# A minibinder for phosphopantetheine adenylyltransferase

The binder covers a patch of Eubacteriales phosphopantetheine adenylyltransferase where a helix lies beside the exposed edge of a strand. Phenylalanines and methionines fill the middle of this surface, with charged residues around the rim.

Target sequence: MTTYVCPGSYDPVTSGHVDIIKRAMAHCDKLIIAVGDNSLKNSFFTLDEKIMFLKKVFKEYDKIEIESFTGLTVDFAEQKNASALVRGLRAVSDFEYEFQMAMLNKKLKPHVETIFMMANPDHSYISSGAVREFLKNNADITGLVPESIRQDMIALSNKKLMKNQE

Starting binder, 69 residues: SDDELELILIIENKDGSESVFVYTFDMKTGKLKFESSTVDDEEFKNINLKELFKLAFKYGAILIVRPPR

Predicted complex (target, then binder):
């Protein structure tokens, strides 16, 4: 049984994340989407909201599990008996940091591989930060997030922005 | 050895087949050594790590970073 872990903040999940996760599923028997839960870091969506979006997107995929974690991704991967961490890379400029982390992870947990999946050019512009910026400015996010959650995400974002106004 | 990584670049071709390139990376020297491939393409043979990643992005590839053995 081959298990992969796809870690991230997913604040929120984007079409880029979904592409990486779907490509990773072709290479494993189980895939855990690991949502980082750092209590010291403010996120736009709550942990429960981020997980709700992921569950809606992946409800038809039996091999997908969604969990939160704290601490190092390699420790979580080992705890789950995962053979690999999957990292999506958007640009060449990211490789030095990400490859250095892969080398450090090999030292910490040598039986956990790192798999880099290069973003499709159509998704290289998409980040959770860009989605959050568009949401805050009521800009169109079509294509940036899965269509199945787009309206729910807009509605939830609008509720958050109205509360901050108060 | 303990200071080496196996790097496997996997490219999906237009016809659905895969081209696979295997390298050894020396973590102490930063040197990348071409080991083998399923196709003969000189563009992939005498390259450093940055060039490997540039090719990976050019083709939307998968790059596996594996301890040897």

Nothing here is measured: the structures and binding outcomes are all computed predictions. Each round makes a few swaps in the template, meaning the best binder so far, and is compared with it.

## The binder's helix and loops

Do F53->I and P67->W make a better, worse or equivalent binder? Equivalent, by prediction, so the template stays. In the binder's helix, F53 touches target L89, F95, F99, F116 and M118, while the smaller isoleucine reaches only V92 and F95. Loop residue W67 adds a hydrogen bond to the backbone of target P110, and binder L63 picks up target F95 and M118. These gains may offset the lost ring.

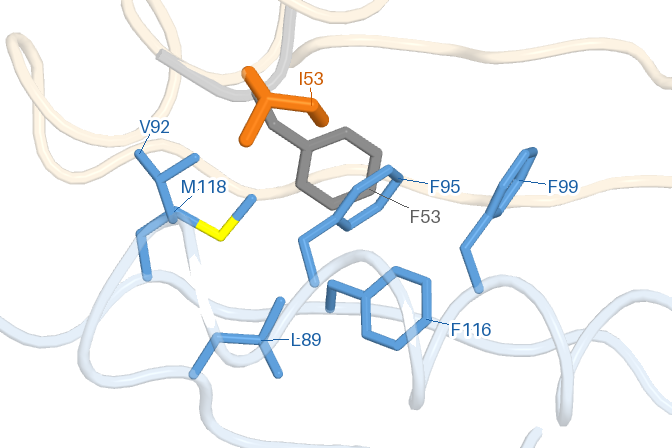
F53->I near target F95, F99 and M118, with the old side chain gray, the new one orange and target residues blue. Here and below, any dashes link polar atoms that lie close in one sampled model; some don't hold up in repeat predictions, and the text doesn't count them.

Would D2->N and E4->P be worth keeping? No, predicted binding declines. Binder position 2 loses its backbone hydrogen bond to target K106, and position 4 stops grazing that lysine. Removing two acids near a positive charge may be the cost, or proline may distort the first strand.

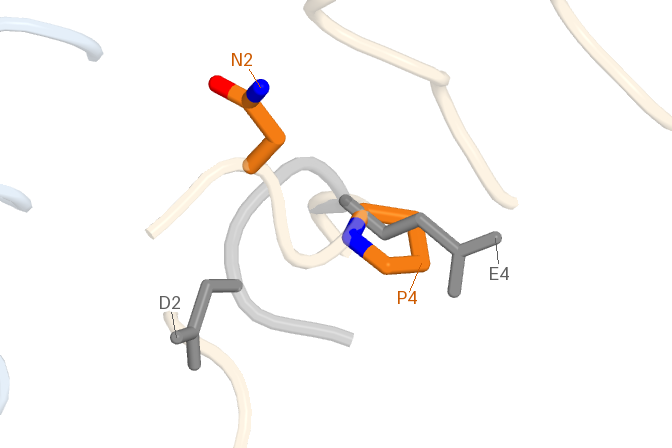
D2->N and E4->P, with the old binder laid onto the new pose and no target residue close enough to draw.

Is the binder worse than the template after E4->L and G60->N? No, it is predicted to bind better, and it becomes the template. Position 4 still only brushes target K106, and loop position 60 keeps its backbone hydrogen bond to target R23. The contacts do not explain the gain.

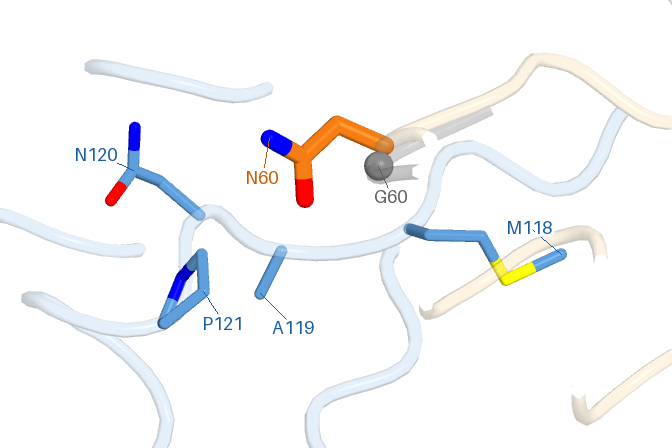
G60->N beside target M118, A119, N120 and P121.

## The paired strands and their surroundings

With L63->M and V65->S, does binding drop? Yes, in the model it drops. Both sit in the binder's fourth strand and keep their backbone hydrogen bonds to target F116 and T114, respectively. Serine, however, loses valine's packing against target F99 and F116. A small hydroxyl probably suits those rings poorly, though the methionine may also contribute.

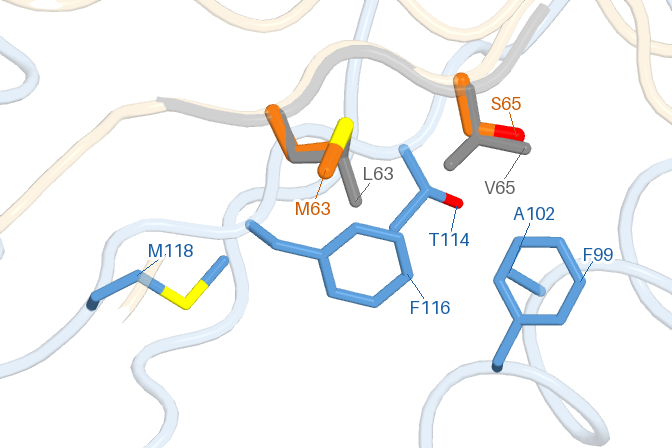
V65->S and L63->M near target F99, T114 and F116.

Do S1->T and R66->N leave the binder better, worse or equivalent? Worse, by prediction. Binder R66, ending the fourth strand, lies against target E113, whereas asparagine touches target K106, which binder P67 lets go. Position 1 loses a faint contact with the same lysine. Giving up a positive charge beside a glutamate is a plausible cause.

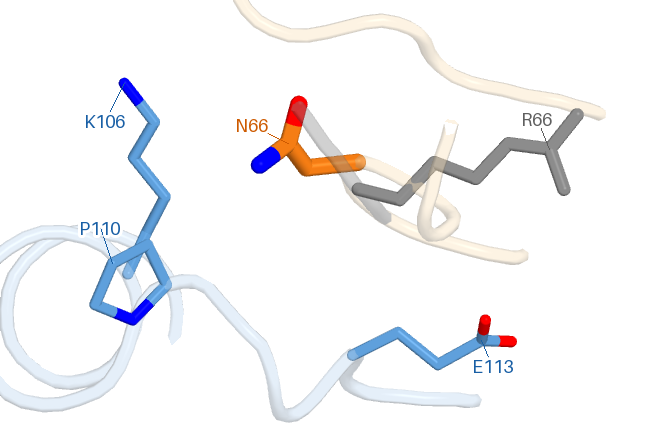
R66->N among target K106, P110 and E113.

If I62->L and V65->Y were adopted, would binding benefit? No, predicted binding declines sharply. In the template, I62 rests on target H27 and M117, and V65 on target F99, T114 and F116. The variant cannot be placed reliably, so its contacts are unknown. Tyrosine may be too bulky to let the strands pair.

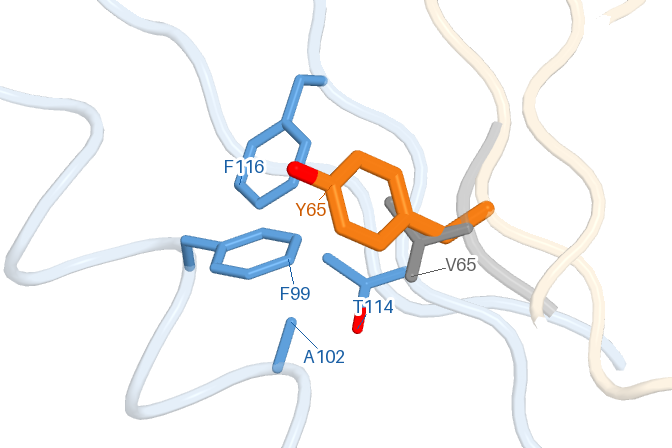
V65->Y with target F99, A102, T114 and F116.

## The nonpolar face

Is the binder worse after F25->L, F57->Q and I62->Q? Yes, it is expected to bind far worse. Binder F25, in the second strand, normally meets target F99, while F57 in the helix spans target L89 through V92 and M118. No trustworthy arrangement emerges for the variant. Two polar glutamines replacing nonpolar contacts could explain this, but no swap can be singled out.

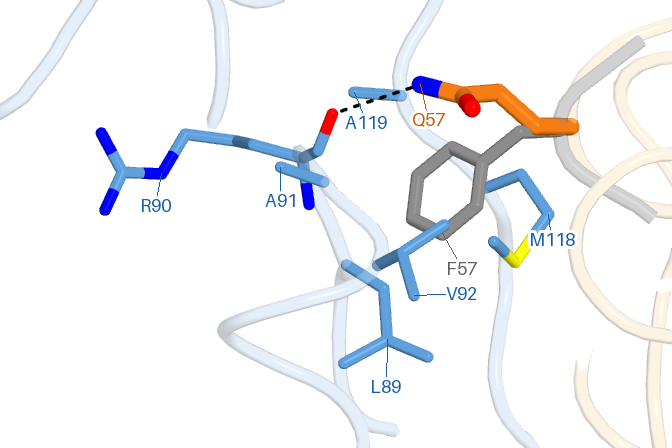
F57->Q with target L89, R90, A91, V92 and M118.

Does binding fall with L5->S and L49->P? Yes, the prediction falls steeply. First-strand position 5 still touches target K106, but helix position 49 keeps only F95 of the target's F95 and F99 pair. Binder V65 also loses target F99. Proline may disturb the helix, and serine offers little nonpolar surface in return.

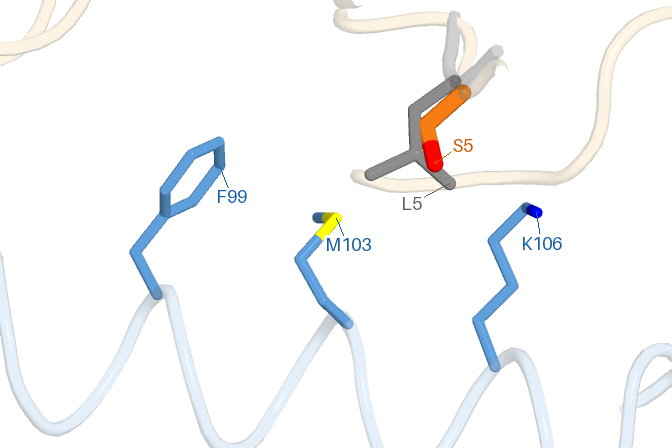
L5->S near target F99, M103 and K106.

Is a binder with F53->Y, L63->N and V65->Q better, worse or equivalent? Far worse, as computed. All three original side chains lie against target F116, and the model finds no dependable placement for the variant. Each swap adds a polar group, which is probably costly to bury against this oily surface.

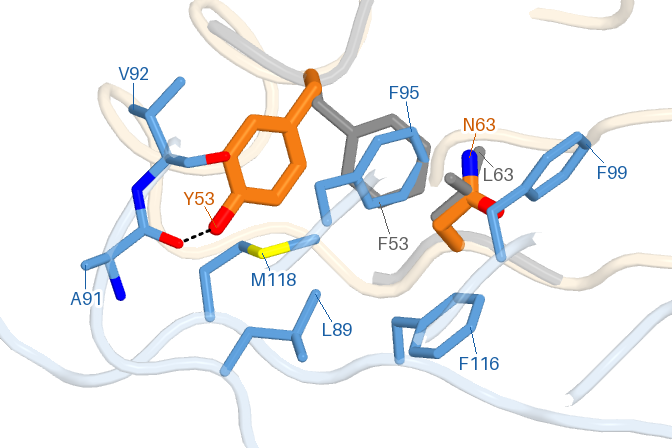
F53->Y and L63->N with target F95, F99, F116 and M118.

## The target's strand and its flanking loops

Would D2->E and I64->E be worth adopting? No, modelled binding declines. Fourth-strand position 64 still touches target I115, but now puts a negative charge near target E113, where repulsion is likely. Binder position 2 also loses its backbone hydrogen bond to target K107, keeping the one to K106.

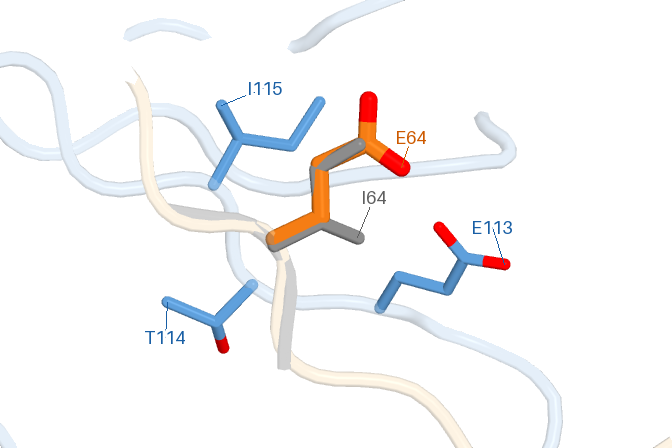
I64->E beside target E113, T114 and I115.

Do A56->N, F57->L and I64->Q make the binder worse than the template? Yes, far worse in the prediction. Binder N56 adds hydrogen bonds to target R23 and the backbone of F116 and M118, and Q64 stays on target I115. However, L57 leaves the phenylalanine's site for target N120 and P121, and binder F53 loses target F116. The helix seems to shift, and the new bonds apparently cannot repay the lost packing.

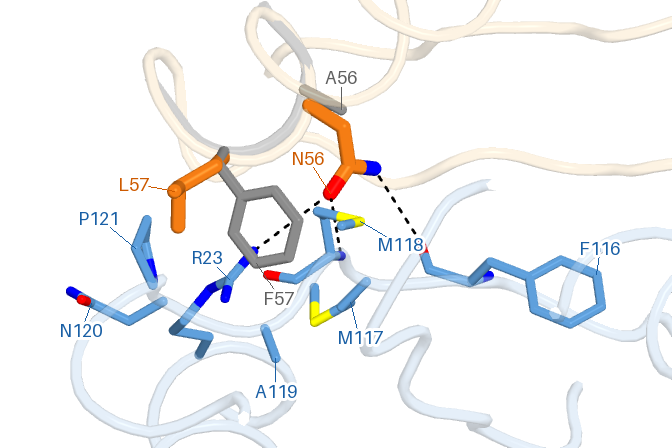
F57->L and A56->N near target R23, M118, N120 and P121, with the old binder laid onto the new pose.

With I8->V, I64->V and P67->A, does binding drop? No, predicted binding climbs, and all three swaps join the template. Binder V64 still meets target I115, A67 still meets target K106, and first-strand position 8 has no lasting target contact before or after. Binder L5 gains contact with target F99. The smaller side chains may let the sheet settle better, but their separate effects are unknown.

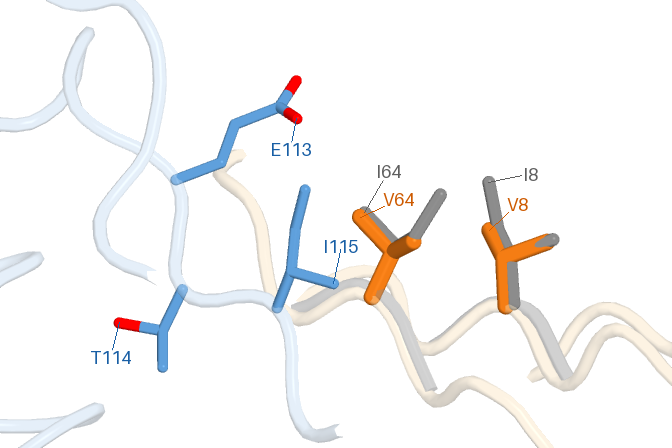
I64->V and I8->V, with target E113, T114 and I115.

## Around the aromatic contacts

Do D3->G, F53->L and F57->Y give a better, worse or equivalent binder? A far worse one, by prediction. Glycine removes the binder loop's salt bridge to target K107. Position 53 loses target L89, F99 and F116 while gaining V92, and Y57 retains only target V92 and M118. Since a smaller residue at 53 is tolerated in the first round, the tyrosine or the lost charge may matter more.

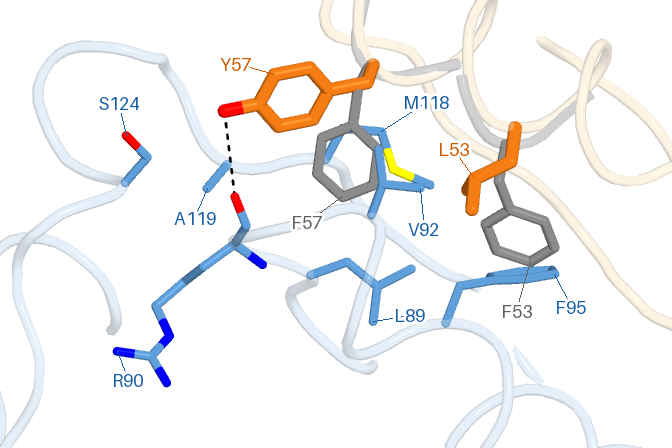
F57->Y and F53->L near target L89, V92, F95 and M118.

Are S1->I and F25->V worth keeping? No, computed binding declines. Position 1 no longer grazes target K106. Valine at 25 still reaches target F99, and binder L5 gains target M103, so the contacts offer little explanation. Valine may simply cover the target's ring less fully.

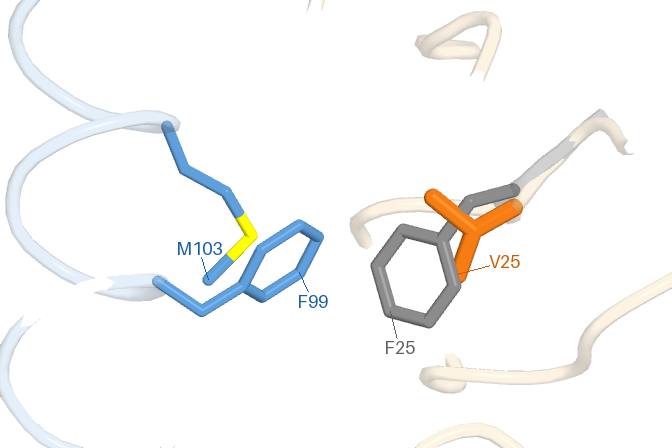
F25->V beside target F99 and M103.

Is the binder worse after L5->A, K54->R and A61->F? Yes, it is predicted to bind worse. Position 5 trades target F99 for M103, and R54 hardly reaches target V92. Loop residue F61 touches target M118 but loses the backbone pairing with it, bonding to target R23 instead. Binder F53 also loses target F99, F116 and M118. The added ring may wedge the surfaces apart, outweighing a new salt bridge from binder K50 to target E96.

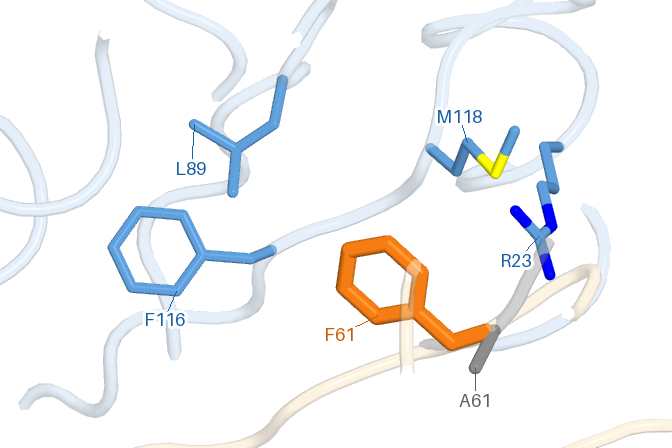
A61->F among target R23, L89, F116 and M118.

Does binding drop with F57->L and I62->L? Yes, the model has it dropping. Binder L57 keeps target A91, V92 and M118 but loses L89 and R90, while L62 keeps target M117 and loses H27. Both positions remain nonpolar, which suggests that reach and shape matter too.

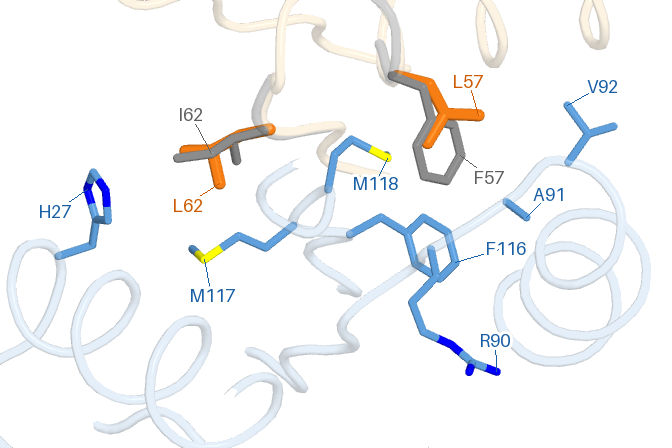
F57->L and I62->L with target H27, R90, V92, M117 and M118.

## What the target wants

The best design carries E4->L and G60->N from round three, plus I8->V, I64->V and P67->A from round twelve. It is predicted to bind far better than the start, with a confidently modelled interface.

Final binder: SDDLLELVLIIENKDGSESVFVYTFDMKTGKLKFESSTVDDEEFKNINLKELFKLAFKYNAILVVRAPR

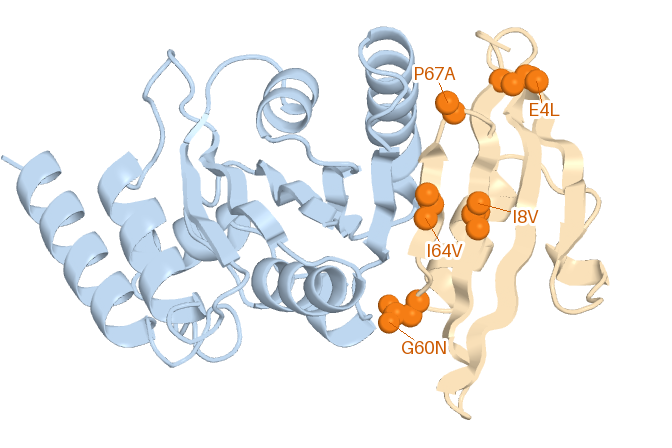
The final complex, with the target pale blue, the binder pale orange and side chains that differ from the start as orange spheres.

The predictions favor a binder whose backbone at 61, 63 and 65 pairs with target M118, F116 and T114. The preferred side chains there are nonpolar and modest in size: alanine at 61, isoleucine at 62, leucine at 63 and valine at 64 and 65.

In the binder's helix, they favor phenylalanine at 57, against target L89 through V92 and M118; every variant replacing it fares worse, though always alongside other swaps. Binder L5, L7, F25, L49 and F53 supply a nonpolar cover for target F99, with some latitude at 53. At the rim, the favored design keeps acidic D2 and D3 near target K106 and K107, and basic R66 near target E113.

The predictions lean against polar or bulky residues at 65, a large ring at 61, an acid at 64, small residues at 5 and proline at 4 or 49. They also disfavor trading central packing for extra polar bonds. The predicted gains come from modest swaps that leave that packing intact.